# Designing a minibinder against ribonuclease T2

The target is ribonuclease T2: MRPFRKSLLILMLAAAVVGGGQSRATAGETYVLAVSWQPAFCETRPEKPECASQTDERFDASNFTLHGLWPQPRSNVYCGVEADLQAIDRAGGWEDLPAPDLTAETRVALDRAMPGAMSFLDRHEWVKHGTCHAVSAEVYFSDSLRLLSELNASSVRTAFSAGIGRVLSAQTIRERFDEAFGPGAGRRVEVICRRVGIRRLIVELKISLAGPIAPDRGLRALFEQAPVAPAGCAAGIVDRVGTGLSDPSSTPVSPTQ

Starting binder: MSRKRYLGEYKGKVYEVDEDTTPEEIDEILKEVRRRYKEAEDNGEDLSELEKLLDGLEYYYPL

Computed backbone of the complex, before any changes:
Amino acid sequence: MRPFRKSLLILMLAAAVVGGGQSRATAGETYVLAVSWQPAFCETRPEKPECASQTDERFDASNFTLHGLWPQPRSNVYCGVEADLQAIDRAGGWEDLPAPDLTAETRVALDRAMPGAMSFLDRHEWVKHGTCHAVSAEVYFSDSLRLLSELNASSVRTAFSAGIGRVLSAQTIRERFDEAFGPGAGRRVEVICRRVGIRRLIVELKISLAGPIAPDRGLRALFEQAPVAPAGCAAGIVDRVGTGLSDPSSTPVSPTQ
Amino acid sequence: MSRKRYLGEYKGKVYEVDEDTTPEEIDEILKEVRRRYKEAEDNGEDLSELEKLLDGLEYYYPL
């Protein structure tokens, strides 16, 4: 039971008469790209298999990971999805959703960059959000992984990996986005924190983008017309794998600001 | 310090969270709202407020 729908929708060349130069109004396609700092996320959900199995050598120990790419507005969900699958998804039954249809290459890359796929996050993200972006899961995840890869190759990731164990301010994060992706990019970033015990941890960045999303359009281009994001938290700890308390000689980094 | 986020209201109960809401509290809210969603769906009731609650939880809290 692989294919979802198959609307061989005819090529409705809606009247696009006429040659050459016919412009199409581009609706401002907007998205949120949500990326996780998985060591911090795993403090909030230690029971998930992707968290129980985390190691210092895994990709997510020092790189952002994919949560999802979300077409906007928030109500833009479940495009062409049968009601039964929507209900399964909203009830949290992700393991009962069909697996996304991916090439072997994309499946390998996704499993590395999205540890949540071990608990079927990929099924959820496709059904709810990917269906509103692309006709196939392959395109959706390829687009998402390409953008994530660009972020992980930037000085933003370097600031996080170099700051493991310490507090990083939202101002510093936004400045790194501006440096990496052009003036104003930092205003499109919401920093998400969670309090775990006495610590405040950065668990996620939500990144506001304006499309279209395409192989030749990188994050710099996608920031140019993106809506300004909410501020989020002012600062948080960049967590390491495990807790900072697993070493008895360690002193926890105080939340400040 | 913490900014409360209004998630919605269902049958007289207001759902609000902030960055100080514990992971355990979020998990309990999620379980309750998913349970209510399943019941409402089975009974053919309006799902719109429960959908808003679930969308807000997912948006603000990685699940």

All structures and binding outcomes here are computed predictions, with no experimental measurements behind them.

## The loop beside target Arg195 and Arg200

The first mutant changes binder glutamate 19 to leucine, aspartate 20 to alanine and glutamate 41 to aspartate. Glu19 and Asp20 form salt bridges with target Arg200 and Arg195 respectively, while Glu41 grazes target Ala87. The model estimates weaker binding than for the parent, meaning the best design so far, which stays in place.

Both bridges disappear, although Ala20 hydrogen-bonds to Arg195 through its backbone. Removing acids from beside these arginines probably explains the loss.

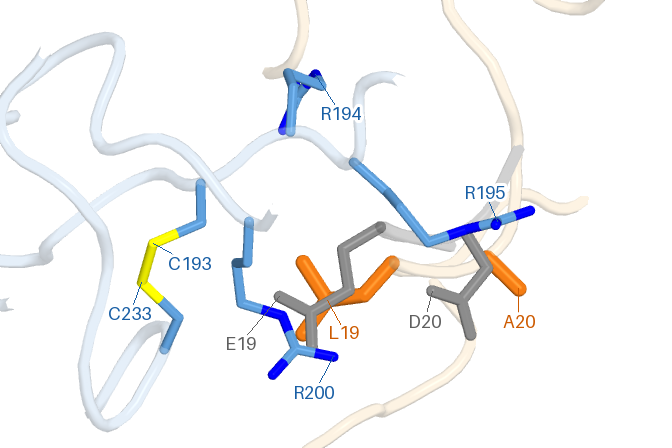
Glutamate 19 to leucine and aspartate 20 to alanine near target Arg195 and Arg200, with old side chains gray, new ones orange and target residues blue. These views use one predicted model apiece and draw its polar contacts as dashes; the discussion ignores those that don't recur across predictions.

## The helices facing target Arg90, His124 and Lys128

Next come arginine 5 to tyrosine, tyrosine 37 to tryptophan and glutamate 58 to glutamine. Arg5 pairs with target Glu190, Tyr37 rests against target Ala87 and Arg90, and Glu58 hydrogen-bonds to target His124 and pairs with Lys128. This set is predicted to roughly preserve affinity and is not kept.

Tyr5 loses the salt bridge, Trp37 still meets Arg90, and Gln58 hydrogen-bonds to Lys128. Binder Arg34 gains a hydrogen bond to the backbone of target Ala91, so gains and losses may cancel.

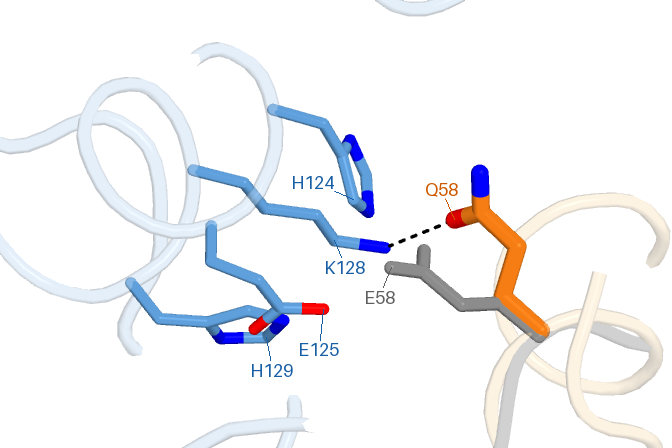
Glutamate 58 to glutamine beside target His124, Glu125 and Lys128.

Another mutant combines glutamate 19 to leucine, proline 23 to glutamine and glutamate 58 to lysine. Pro23 sits against target Thr44, while the glutamates pair with target Arg200 and Lys128. Predicted binding strength is far below the parent's.

The model cannot place this binder reliably. Lost charge pairing, or lost proline rigidity in the first helix, could be responsible.

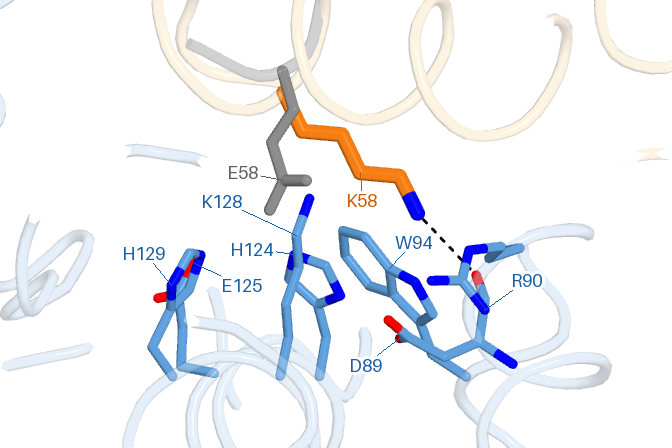
Glutamate 58 to lysine near target His124, Glu125 and Lys128.

Glutamate 58 to lysine returns, now with glutamate 19 to aspartate and glutamate 41 to arginine. The old residues reach target Lys128, Arg200 and, faintly, Ala87. The computed verdict is about steady, and the parent stays.

Lys58 lies against target His124, Asp19 makes a backbone hydrogen bond with target Arg195, and Arg41 leans on Ala87. Lysine is tolerated in this company, so it seems unlikely to explain the previous result alone.

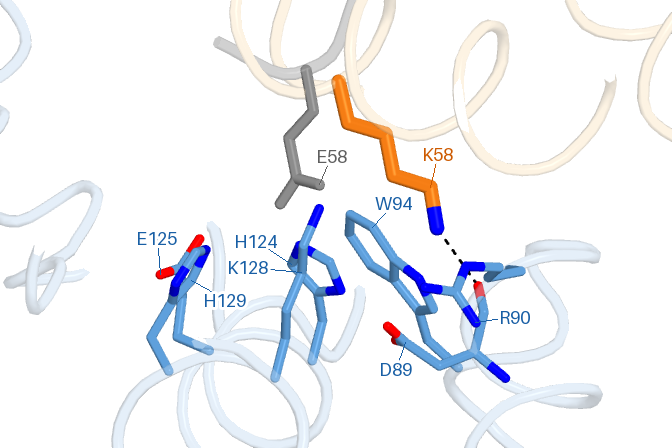
Glutamate 58 to lysine, with target Arg90, Trp94, His124 and Lys128.

The next changes all fall in the first helix: proline 23 to tyrosine, arginine 34 to glutamine and tyrosine 37 to glutamate. Between them, the originals cover target Thr44, Ala87, Arg90, Ala91 and Gly92. Introducing these changes sharply decreases predicted affinity.

No trustworthy complex emerges. Tyrosine may crowd Thr44, or the shorter side chains may give up useful packing.

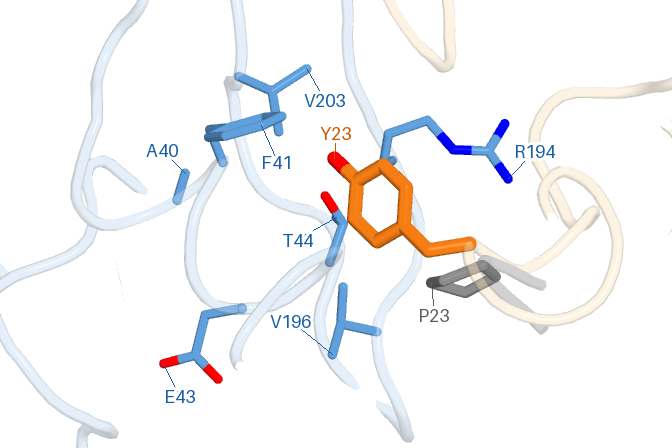
Proline 23 to tyrosine, overlaid on the parent's pose near target Phe41 and Thr44.

Now take threonine 22 to serine, glutamate 58 to aspartate and tyrosine 61 to phenylalanine. Thr22 has no consistent partner, and Tyr61 lies against target Arg194. Glu58 engages target His124 and Lys128 but also sits near the target's acidic Glu125. Modelled affinity comes out far ahead, making this the new parent.

Asp58 keeps the hydrogen bond and salt bridge, and its shorter reach may ease repulsion from Glu125. Phe61 holds the Arg194 contact without a hydroxyl, and Ser22 brushes the same arginine. The credit cannot be assigned to any single change.

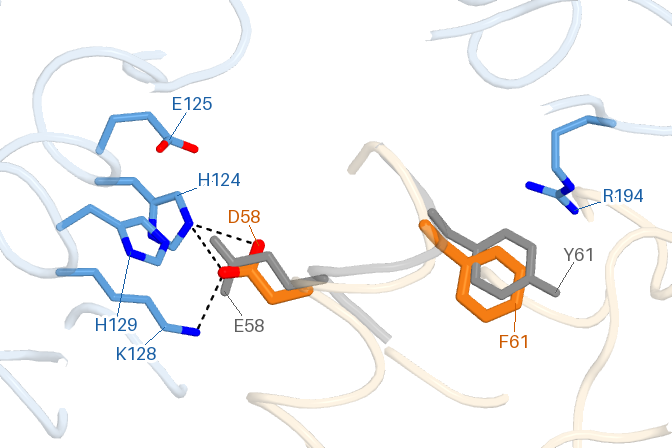
Glutamate 58 to aspartate and tyrosine 61 to phenylalanine, with target His124, Glu125, Lys128 and Arg194.

## The binder's tail and neighboring helix contacts

The following mutant changes tyrosine 59 to aspartate and leucine 63 to isoleucine. Tyr59 nestles against target Trp70 and Arg74, while the Leu63 backbone hydrogen-bonds to target Arg45 and Lys48. The model estimates greatly diminished binding.

Asp59 hardly reaches the ring's former partners, Ile63 loses the Arg45 bond, and binder Tyr60 lets go of Arg74. Plausibly, a small acid cannot replace a broad aromatic surface, even beside an arginine.

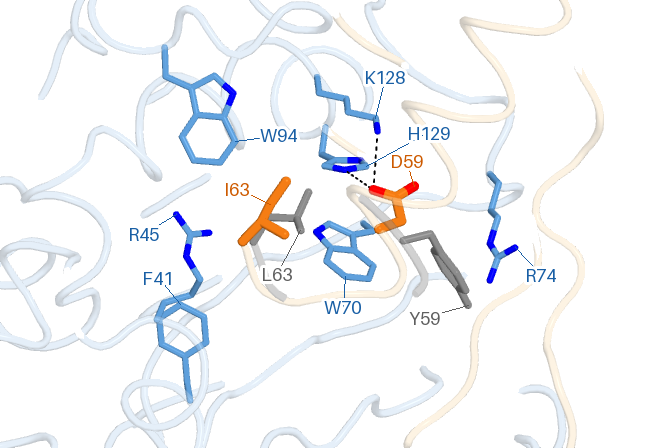
Leucine 63 to isoleucine and tyrosine 59 to aspartate, with target Arg45, Trp70 and Arg74.

Tyrosine 37 to glutamate is then combined with glutamate 41 to phenylalanine and phenylalanine 61 to aspartate. Tyr37 covers target Ala87, Arg90 and Ala91, Glu41 skims Ala87, and Phe61 meets target Arg194. The combination is predicted to reduce affinity severely.

The binder's placement is too uncertain to read contacts from. Both new acids replace rings lying against arginines, suggesting that packing matters more there than opposite charge.

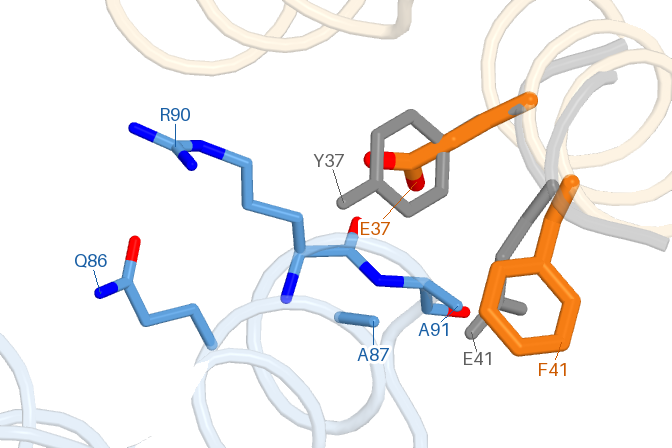
Tyrosine 37 to glutamate and glutamate 41 to phenylalanine, overlaid on the parent's pose near target Ala87, Arg90 and Ala91.

Next are isoleucine 26 to valine and leucine 47 to threonine, one in each helix. Ile26 only grazes target Arg194, and Leu47 makes no lasting target contact. Binding seems stronger in the model, and both changes are carried forward.

Neither new residue gains a partner. Elsewhere, binder Glu41, Tyr59 and Pro62 settle against target Ala87, Lys206 and Val203 respectively, so the effect may be indirect.

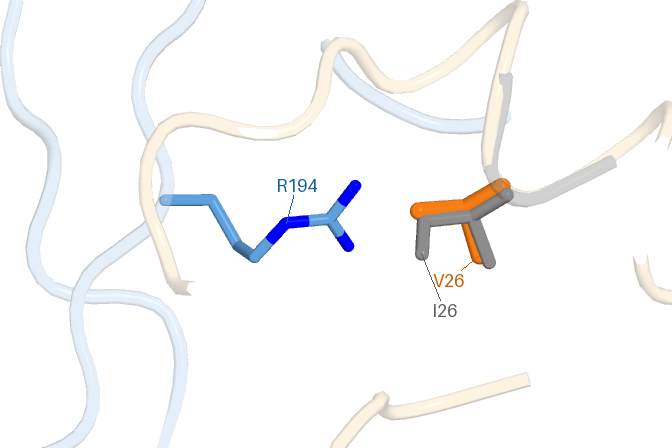
Isoleucine 26 to valine beside target Arg194.

This parent receives tyrosine 37 to phenylalanine, proline 62 to glutamate and leucine 63 to glutamine. Tyr37 covers the target helix around Arg90, Pro62 fits against target Phe41, Val203 and Glu204, and Leu63 bonds to target Arg45 and Lys48. The predicted verdict is worse binding.

Phe37 preserves the ring's contacts, but the tail rearranges. Glu62 meets target His67 and Trp94, while Gln63 reaches target Ser36 and Phe41 and loses Arg45. These new contacts may not repay the loss of proline's shape and packing.

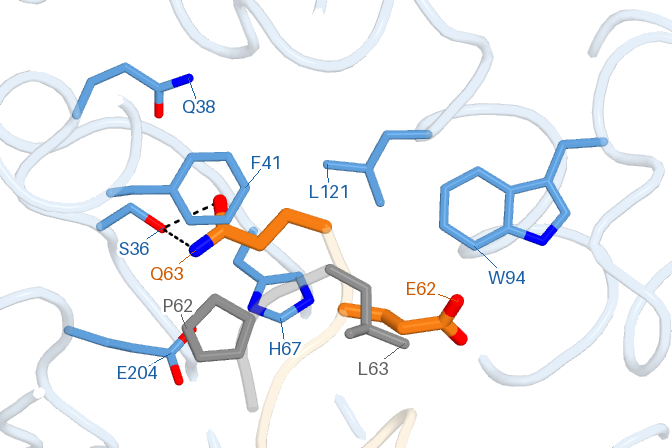
Leucine 63 to glutamine and proline 62 to glutamate among target Ser36, Phe41, His67 and Trp94.

Leucine 63 to isoleucine reappears alongside aspartate 18 to serine. Leu63 uses its backbone to hold target Arg45 and Lys48, whereas loop residue Asp18 has no regular partner. Computed affinity comes out about even, so the parent stands.

Ile63 keeps those bonds, and Ser18 stays unengaged. This points to tyrosine 59 to aspartate as the likelier cause of the earlier loss with Ile63.

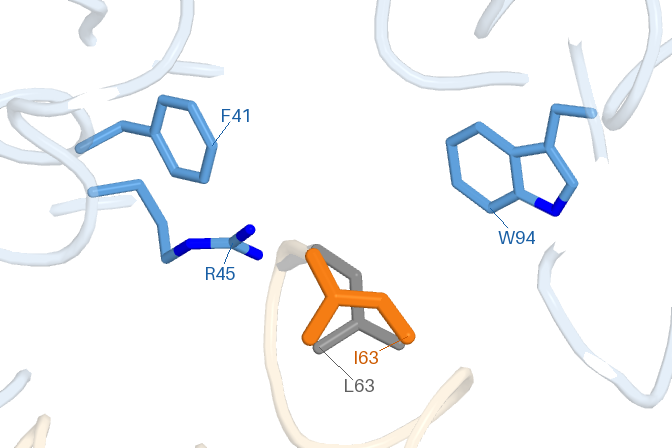
Leucine 63 to isoleucine near target Phe41, Arg45 and Trp94.

## The edge around target Glu190 and Arg194

Aspartate 18 to serine now accompanies arginine 5 to lysine and aspartate 42 to serine. Arg5, on the first strand, only brushes target Glu190 in this parent, and neither aspartate holds a target contact. Introducing the three increases predicted affinity, and this mutant becomes the parent.

None of the new residues engages the target consistently, so the contacts do not explain the gain.

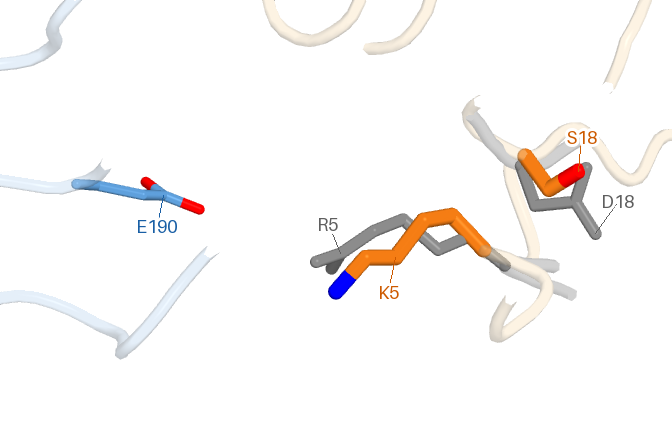
Arginine 5 to lysine and aspartate 18 to serine, with target Glu190.

The next set is glutamate 19 to phenylalanine, phenylalanine 61 to aspartate and leucine 63 to phenylalanine. Glu19 pairs with target Arg200 and bonds to the Arg195 backbone, Phe61 covers target Arg194, and Leu63 holds target Arg45 and Lys48. The model estimates much weaker binding.

Phe19 shifts to target Ile192 and Arg194, Asp61 leaves Arg194, and Phe63 trades its backbone bonds for contact with target Phe41. The new packing probably cannot offset the lost anchors.

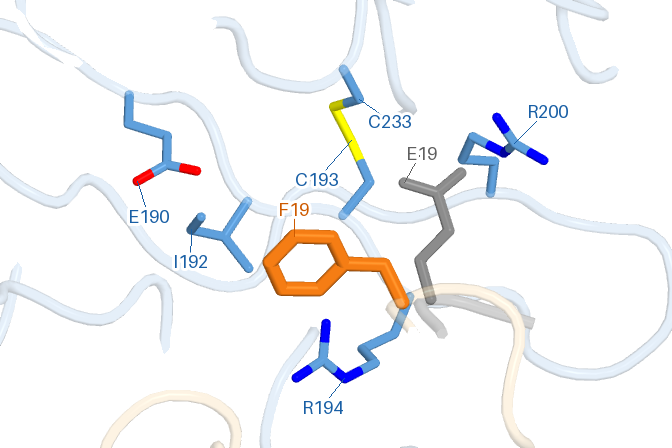
Glutamate 19 to phenylalanine near target Ile192, Arg194 and Arg200.

## The second helix and the tail

Here the changes are aspartate 55 to histidine, aspartate 58 to tryptophan and tyrosine 59 to tryptophan. Both acids pair with target Lys128, Asp55 also pairs with target Arg74, and Tyr59 contacts target Trp70, Arg74 and Lys206. Together they are predicted to reduce affinity steeply.

No dependable bound arrangement is found. Replacing acids with bulky rings likely spoils both charge matching and fit.

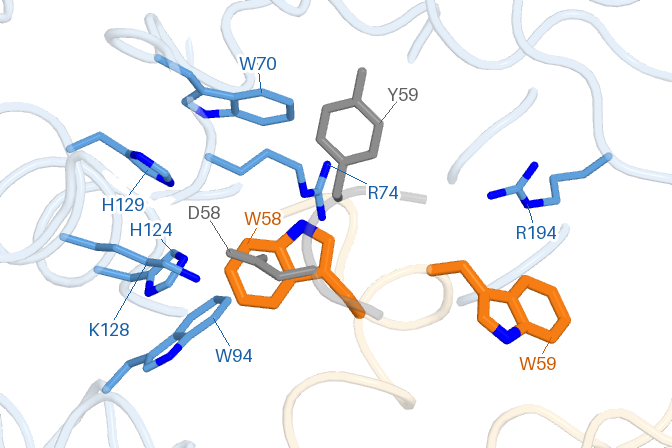
Aspartate 58 to tryptophan and tyrosine 59 to tryptophan, with target Trp70, Arg74, His124 and Lys128.

Another mutant carries serine 22 to threonine, glutamate 51 to tyrosine and leucine 63 to tyrosine. Ser22 skims target Arg194, Glu51 pairs with target Arg90, and Leu63 bonds to target Arg45 and Lys48. Predicted binding strength falls far below the parent's.

Thr22 still skims Arg194, while Tyr51 contacts target Tyr78 and Arg90 without a salt bridge. Tyr63 tucks among target Phe41, His67, Trp94 and Leu121 but loses Lys48. Again, extra aromatic contact seems a poor exchange for polar anchors.

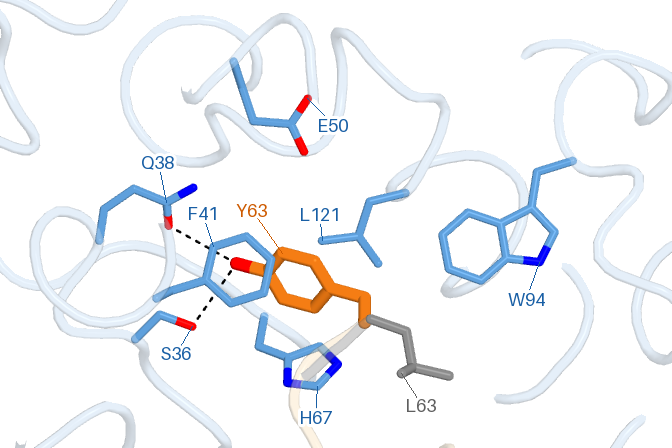
Leucine 63 to tyrosine among target Ser36, Phe41, His67, Trp94 and Leu121.

## The whole interface

The best design, predicted to bind far better than the start, carries Lys5, Ser18, Ser22, Val26, Ser42, Thr47, Asp58 and Phe61: MSRKKYLGEYKGKVYEVSEDTSPEEVDEILKEVRRRYKEAESNGEDTSELEKLLDGLDYYFPL

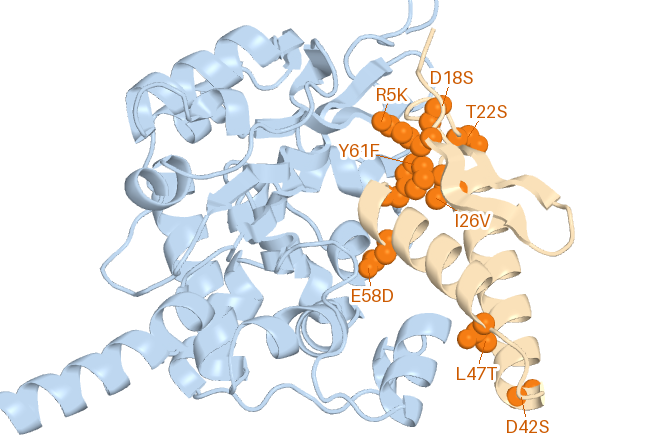
The final complex, with the target pale blue, the binder pale orange and side chains that differ from the start as orange spheres.

The predictions favor acids facing this target's basic residues: binder Glu19 with target Arg200, Asp20 with Arg195, Glu51 with Arg90, Asp55 with Arg74 and Lys128, and a short Asp58 with His124 and Lys128. They also favor rings at binder positions 37, 59 and 61, against target Arg90, Trp70 and Arg194 respectively. The binder's Pro23 and Pro62 look worth retaining, as does leucine or isoleucine at 63, with its backbone reaching target Arg45 and Lys48.

Because the changes came in groups, these preferences are inferences. Still, the predictions argue against swapping those rings for acids just because an arginine is near, replacing paired acids with hydrophobic bulk, or putting an aromatic side chain at position 63.